Researcher: The target is a glyoxalase/bleomycin resistance/dioxygenase family protein from Alphaproteobacteria, with this sequence: MQFERTGIILFTYNYDACVSFYTKILGLPVLFSINEGDTHLTCCDFFGAYLMIETGGPDAQHTKTMAQNPTKLRFNVADVENAAQELESKGIIVQRGVFDWGTIANFTDPDGNMCSLRDQKTFSEQMG

The starting design is a 64-residue minibinder: SIALSKKEAAEVFEKLVKDGFTYTPSTYKDGNIIYYMYDKDKNLRFILHVYPDGSGRLYEFPPN

The predicted pose of the binder on its target:
């Protein structure tokens, strides 16, 4: 089986907040949007894939548990500390972690979905 | 961004809601609350971060 493209569909409760979070705060480019009847979605460039932000997600006003969402969106960057500081300058709460395998910074979107920054250098080293 | 006393954070929140901004709260276990605040056109215009002691910080975003 050969794939032409891969993607993630994120079903959101707080659609407008999540769109602003991923496109304005994180700066993902918008590929297209659809607003027809009850259908609201924004499809973002996700560096070779797509992230489609869509209405229809469950109500969540706090960080989701592993049982509610066992998925994490990860954004690899050249410098985790600089990227974390940029997020904090925009009002995002960031929790840093330094491990023997790499550096991360955890944060949540407006629906409570877990996201993280990861340093690309040690990820590339893991790939060999 | 603008640092706010406890009184100022409450006043800013009430003023923005009275002026027609809508909001999405994001509540953390440690008592931090982030309010994503939108104008009538659904543009993110402010983030109001309220710390556990009730003081806060206001972040402003340009209209789009």
């Amino acid at each position: 089986m050969q794939f032409e493209r891969t993607g993630i569909i994120l079903f959101t409760y707080n659609y407008d907040a999540c769109v602003s979070f991923y496109t304005k705060i994180l700066g993902l480019p918008v590929l297209f949007s659809i607003n027809e009847g009850d259908t609201h979605l924004t499809c973002c460039d996700f560096f070779g894939a797509y992230l489609m932000i869509e209405t229809g997600g469950p109500d969540a006003q706090h960080t989701k548990t592993m049982a509610q969402n066992p998925t994490k969106l990860r954004f690899n960057v050249a410098d985790v500390e600089n990227a974390a500081q940029e997020l904090e300058s925009k009002g995002i709460i960031v929790q840093r972690g330094v491990f023997d395998w790499g550096t991360i910074a955890n944060f949540t979107d407006p629906d409570g979905n877990m996201c993280s920054l990861r340093d690309q250098k040690t990820f590339s080293e893991q790939m060999g | 961004s603008i640092a706010l006393s406890k009184k100022e954070a409450a006043e800013v929140f009430e003023k923005l809601v009275k002026d027609g901004f809508t909001y999405t709260p994001s509540t953390y276990k440690d008592g931090n609350i982030i309010y994503y605040m939108y104008d009538k056109d659904k543009n993110l215009r402010f983030i109001l971060h309220v710390y556990p002691d009730g003081s806060g910080r206001l972040y402003e975003f340009p209209p789009n």

How does it sit on the target?

Modeller: The structures and the effect of every swap are computed predictions, not measurements. The binder engages the target mainly through its strands. Its Y28, N32, I34 and H49 gather around target I93, while its Y36 lies against target I92 and P110. Binder I47, Y59 and F61 cover the target's S89 to G91 stretch. Binder T24, Y38, K42, L44 and P62 follow target N14 and the helix running from D16 to I25.

Researcher: What's the binding verdict on T24S?

Modeller: Unfavorable: predicted binding is weaker, so the starting design stays. Binder T24 rests against target N14, whereas the serine mutant has no reliable placement. Serine keeps the hydroxyl but lacks threonine's methyl group, which may supply useful packing.

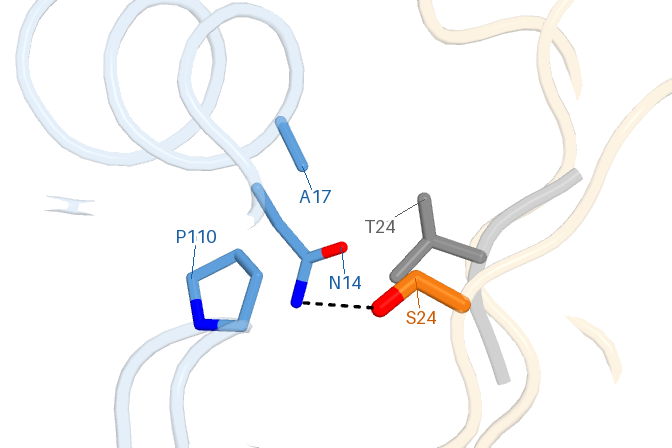
T24S is shown with the old side chain in gray, the new one in orange, and target N14, A17 and P110 in blue. Dashes in these pictures mark polar contacts in a single prediction; the text follows the consensus of the predictions, so the two can differ.

Researcher: For the I34L mutant, which way does binding move?

Modeller: Upward: modelled binding improves, and this becomes the best design so far. Both side chains lie against target I93. The contact is unchanged, so I can only infer that leucine's branching fits that hydrophobic neighbor better.

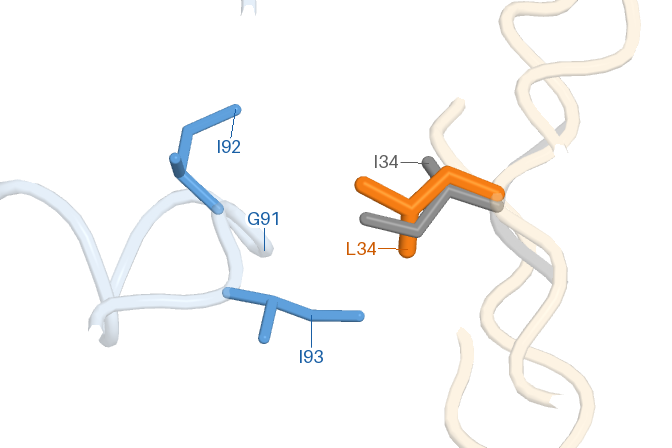
I34L is shown beside target G91, I92 and I93.

Researcher: With L34 in place, is Y28H a neutral change?

Modeller: No, it's predicted to be detrimental, and Y28 stays. Histidine still meets target I93 but loses tyrosine's hydrogen bond to target T108. The shorter side chain probably cannot span both.

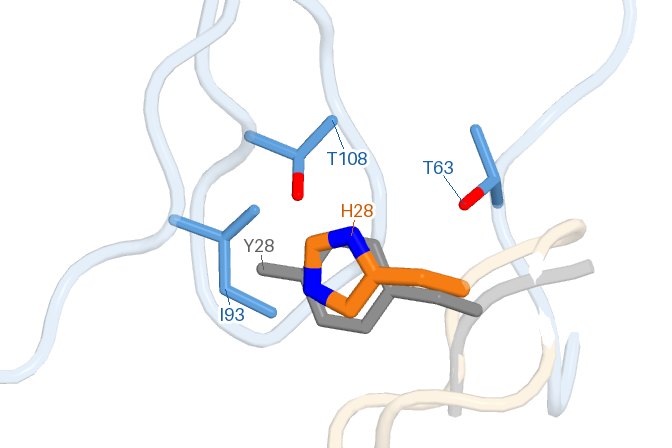
Y28H is shown with target T63, I93 and T108.

Researcher: What does T27R do to the interaction?

Modeller: It tightens the predicted interaction greatly, so R27 joins L34 in the best design so far. Threonine only grazes the target's Q61 to T63 loop. Arginine lies against H62 there and forms a backbone-to-backbone hydrogen bond with T63, which binder Y28 now touches too. Engaging this loop plausibly anchors the strand.

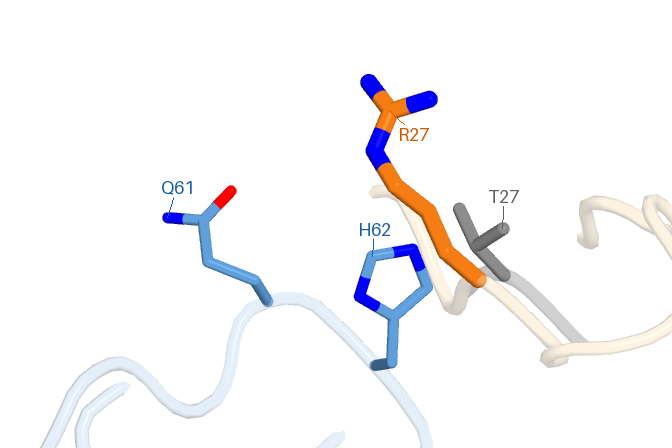
T27R is shown beside target Q61 and H62.

Researcher: Is binding impaired by N43I?

Modeller: Yes, severely in the prediction, so N43 stays. That asparagine has no steady target contact, yet the mutant cannot be placed with confidence. Contacts don't explain this; a branched hydrophobic residue may disturb the local backbone shape.

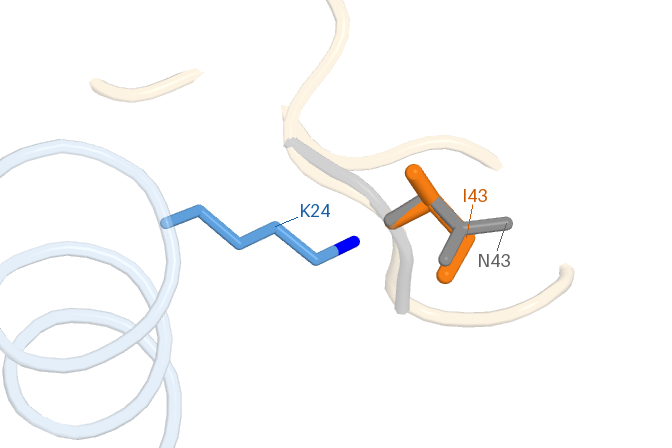
N43I is overlaid on the earlier design's pose, with target K24.

Researcher: What's the verdict on Y28I/K42Q?

Modeller: Unfavorable: much weaker predicted binding, and neither swap is kept. Binder Y28 touches target T63, I93 and T108, and binder K42 forms a salt bridge with target D16. The mutant, lacking both ring and charge, has no dependable bound arrangement. The two effects can't be separated.

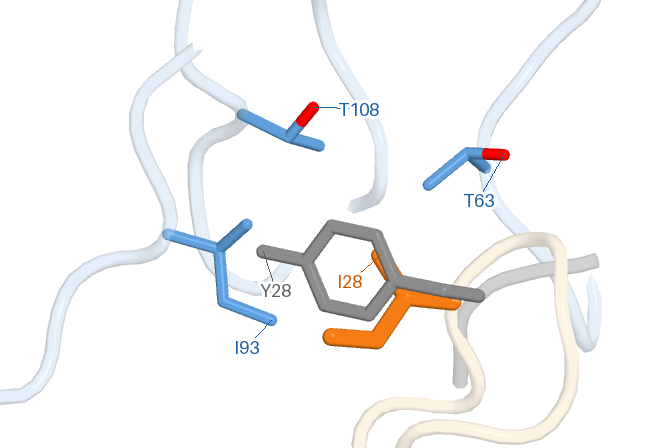
Y28I is overlaid on the earlier design's pose, with target T63, I93 and T108.

Researcher: In which direction does I47H take binding?

Modeller: Downward: computed binding deteriorates sharply, and I47 stays. Isoleucine only brushes target I25, K90, G91 and I92, but with histidine the binder's position becomes uncertain. A polar ring may fit poorly in this largely nonpolar spot.

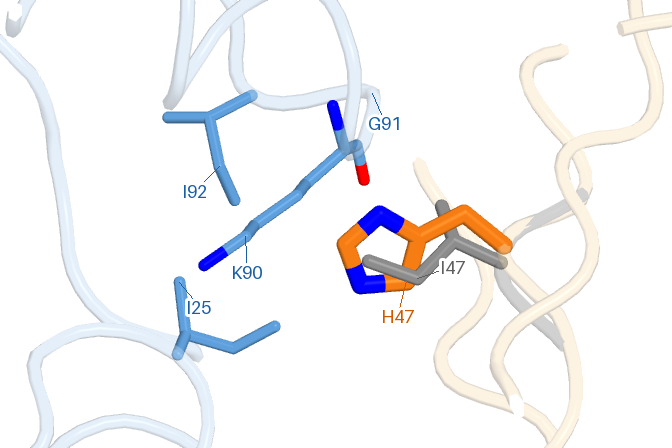
I47H is shown among target I25, K90, G91 and I92.

Researcher: Is I47M neutral as far as binding goes?

Modeller: No, it's predicted to be very detrimental, so it is dropped. Methionine settles against target G91, but binder R27, Y28 and Y36 lose their contacts with target H62, T63 and F21, respectively. The longer side chain may shift how the whole sheet sits.

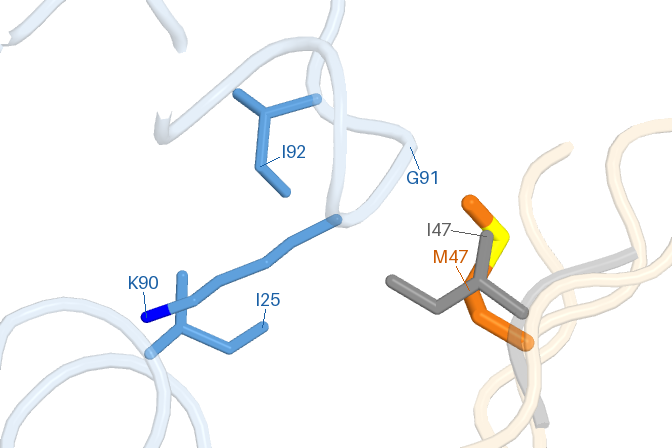
I47M is shown among target I25, K90, G91 and I92.

Researcher: Say what Y28L/Y59E does to the interaction.

Modeller: It loosens the modelled interaction greatly, and both tyrosines stay. Binder Y28 covers target T63, I93 and T108, and binder Y59 covers target S89 to G91. The mutant finds no convincing fit. Losing broad aromatic surfaces is a plausible cause, though neither swap is isolated.

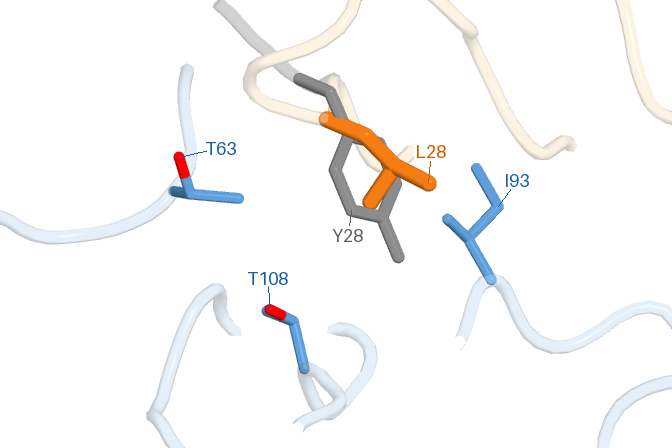
Y28L is overlaid on the earlier design's pose, with target T63, I93 and T108.

Researcher: Does H49L impair binding?

Modeller: Yes, predicted binding is badly impaired, so H49 stays. Histidine sits against target I93, while the leucine mutant has no trustworthy placement. Hydrophobicity alone seems insufficient here; the ring's flat shape or polarity may matter.

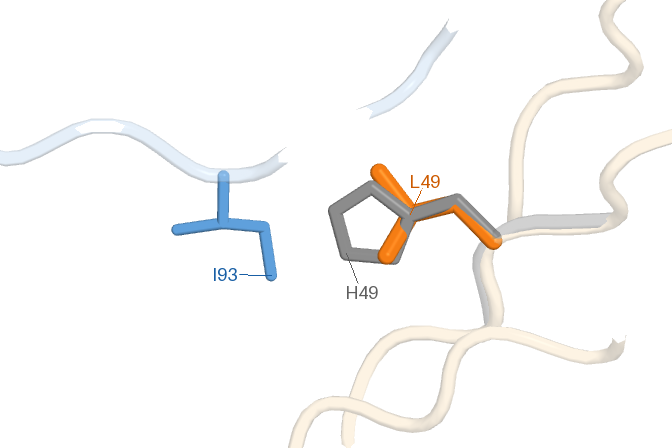
H49L is overlaid on the earlier design's pose, with target I93.

Researcher: What's the binding verdict on L44N?

Modeller: Unfavorable: binding is expected to be far weaker, and L44 stays. Leucine rests on S20 and I25 of the target helix, and with asparagine no clear binding position emerges. A polar amide is probably a poor partner for that isoleucine.

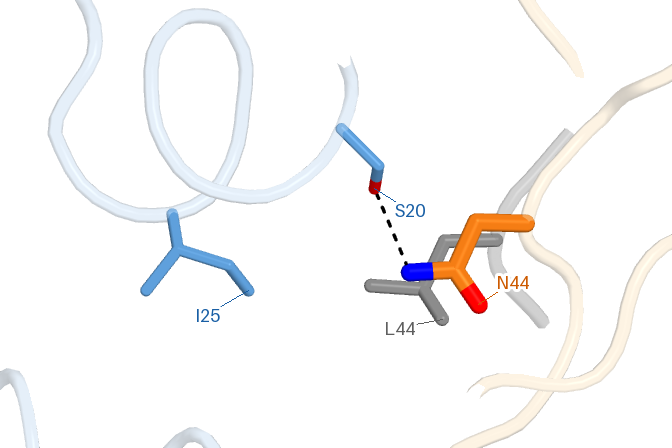
L44N is shown beside target S20 and I25.

Researcher: Which way does binding go with K42G?

Modeller: Steeply downward in the prediction, so K42 stays. Lysine lies against target D16 and pairs with its charge, whereas glycine merely skims target S20. Removing the side chain sacrifices that contact and may also make the strand too flexible.

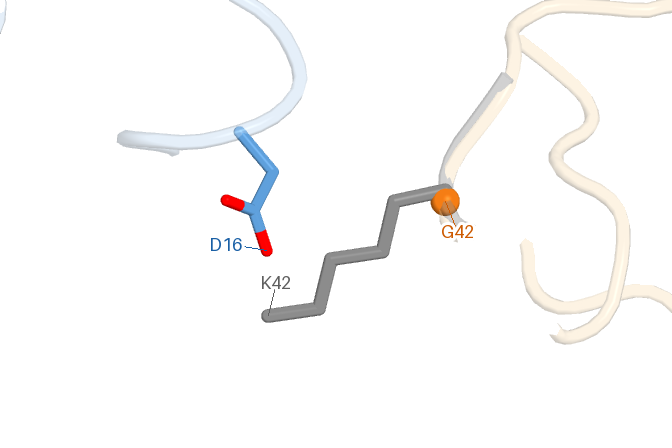
K42G is shown beside target D16.

Researcher: Is N43H a neutral swap?

Modeller: No, it's computed to be highly detrimental and is not kept. Binder N43 has no lasting target contact to lose, yet histidine, like isoleucine, leaves the complex ill-defined. The position may prefer a small polar side chain for structural reasons.

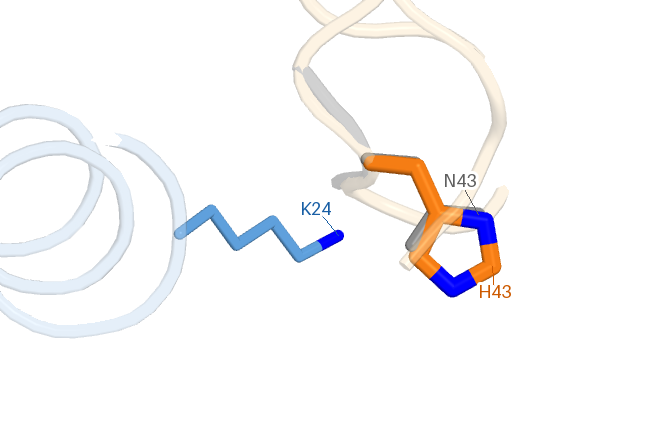
N43H is overlaid on the earlier design's pose, with target K24.

Researcher: What does R27K do to the interaction?

Modeller: It loosens the predicted interaction greatly, so R27 stays. Arginine touches target H62 and bonds through its backbone to target T63; the lysine mutant cannot be reliably positioned. Positive charge alone appears insufficient, and arginine's flat guanidinium group may be what counts.

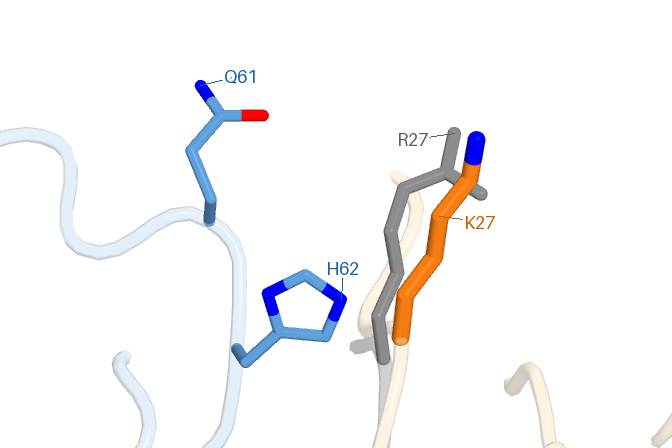
R27K is overlaid on the earlier design's pose, with target Q61 and H62.

Researcher: Is binding impaired by Y38L?

Modeller: Not at all; predicted binding is enhanced, making T27R/I34L/Y38L the best design so far. Tyrosine touches target A17, while leucine touches both D16 and A17. Binder Y36 gains contact with target I92, although binder R27 and Y28 stop packing against target H62 and T63. The smaller side chain may seat better on the helix.

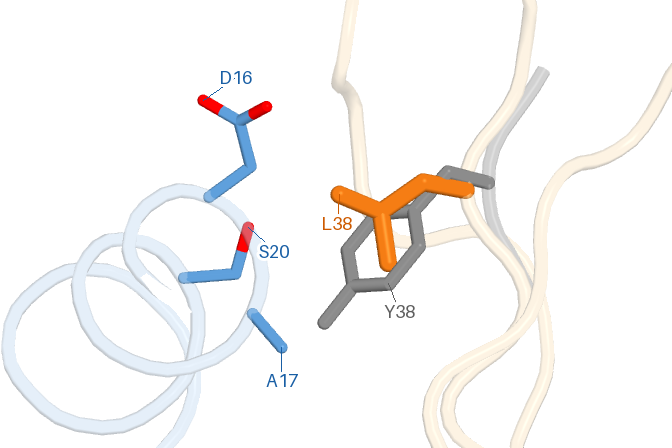
Y38L is shown with target D16, A17 and S20.

Researcher: What's the verdict on T24Y in that design?

Modeller: Indifferent: no real change in predicted binding, so T24 stays. Tyrosine keeps threonine's contacts with target N14 and A17 and adds a hydrogen bond to target D16. Binder S26 picks up target P110, but binder Y36 lets go of target I92. These gains and losses may cancel.

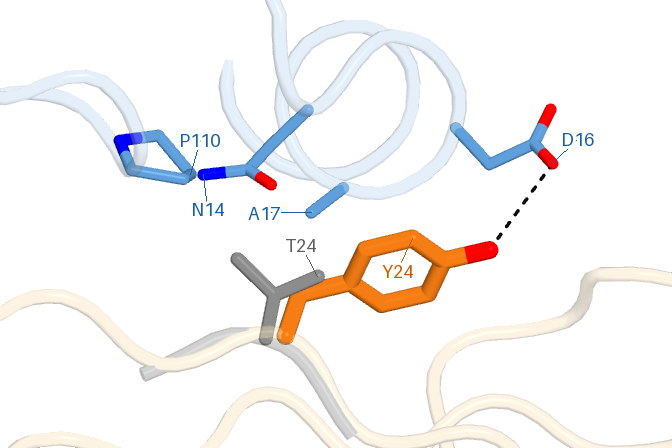
T24Y is shown with target N14, D16, A17 and P110.

Researcher: For S26L/N43D, which way does binding move?

Modeller: Upward: modelled binding improves, and both swaps enter the best design so far. Binder S26 hardly reaches target T108 to P110, whereas leucine nestles against target H62 and T108. Aspartate, similar in size to the unpaired asparagine, forms a salt bridge with target K24. Binder T24 gains a hydrogen bond to target N14, and target Q61 gains packing from binder P25 and a backbone bond with binder R27. The binder loses Y28's hydrogen bond to target T108 and K42's salt bridge to target D16. Either swap, or both, could account for the improvement.

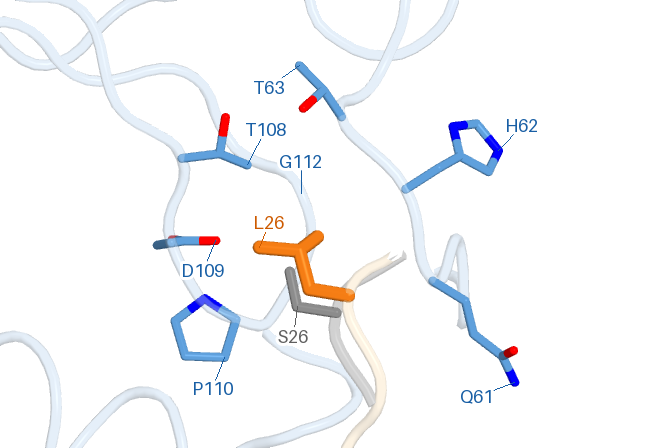
S26L is shown with target residues including Q61, H62, T108 and P110.

Researcher: Is N32V/I47S neutral for binding?

Modeller: No, it's predicted to be strongly detrimental, and neither swap is kept. Binder position 32 only grazes target I93 either way. Binder S47, replacing a lightly touching isoleucine, packs against target G91 and hydrogen-bonds to its backbone, as does binder H49, and binder K42 regains its salt bridge. However, binder T24 and Y59 lose target A17 and S89, and binder L44 loses its backbone bond to target K24. The new bonds may come with poorer overall seating, though neither swap can be blamed alone.

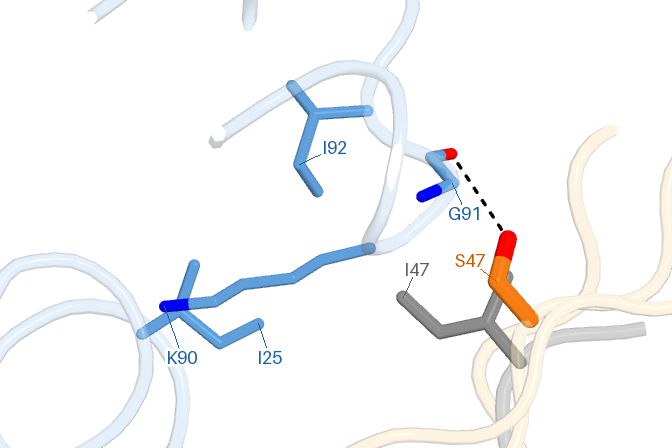
I47S is shown among target I25, K90, G91 and I92.

Researcher: Say what K42M/F61Y does to the interaction.

Modeller: It loosens the computed interaction, so the pair is dropped. Methionine touches target D16 as lysine does. Tyrosine keeps phenylalanine's contacts with target I25 and K90 and adds a hydrogen bond to the K90 backbone. But binder L44 and P62 both lose their backbone bonds to target K24, which may outweigh that gain. Which swap is responsible is unclear.

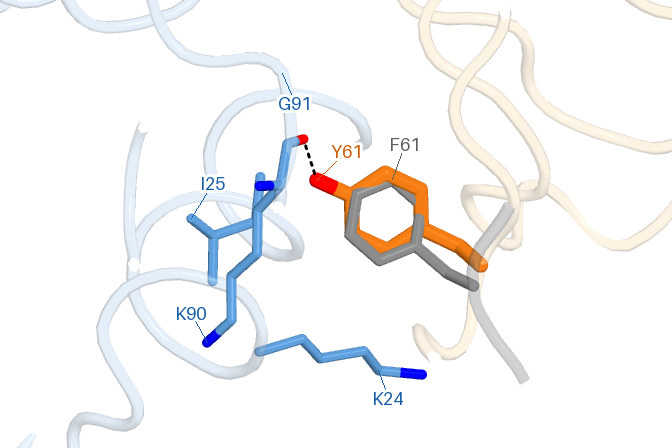
F61Y is shown with target K24, I25, K90 and G91.

Researcher: Which design ranks best overall?

Modeller: S26L/T27R/I34L/Y38L/N43D, which has a confidently modelled interface and is predicted to bind far better than the start. Its sequence is: SIALSKKEAAEVFEKLVKDGFTYTPLRYKDGNILYYMLDKDKDLRFILHVYPDGSGRLYEFPPN

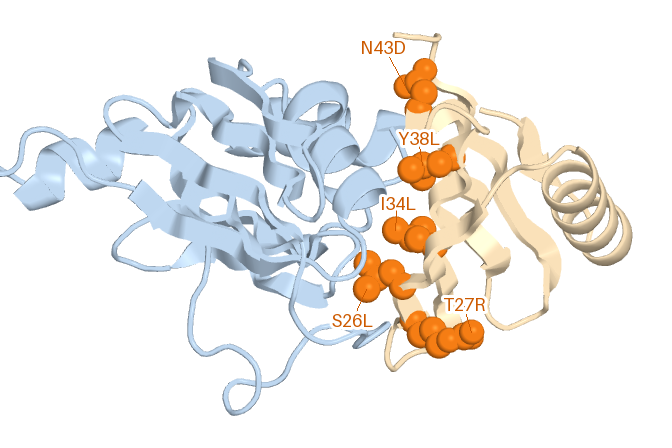
The whole final complex is shown with the target in pale blue, the binder in pale orange, and side chains that differ from the start as orange spheres.

Researcher: What does this target want from a binder?

Modeller: The predictions favor a sheet with closely fitted hydrophobic and ring-shaped side chains. Binder Y28, L34 and H49 surround target I93, binder Y36 spans target F21, I92 and P110, and binder Y59 and F61 cover the area around target K90. Along the target's D16 to I25 helix, they favor leucines at binder positions 38 and 44, lysine at 42, and backbone bonds from binder L44 and P62 to target K24. At binder position 24, threonine and tyrosine both outdo serine.

Beside the target's Q61 to T63 loop, they favor arginine at binder position 27, with lysine no substitute. Leucine at 26 and aspartate at 43 are favored as a pair, adding packing near that loop and a charge partner for target K24.

They argue against shortening binder Y28, making L44 polar, stripping the K42 side chain or replacing H49 with leucine. Positions with little contact also need care: binder 47 does best as isoleucine among the residues tried, and 43 fares badly as isoleucine or histidine. An added hydrogen bond does not reliably improve predicted binding when contacts elsewhere slip.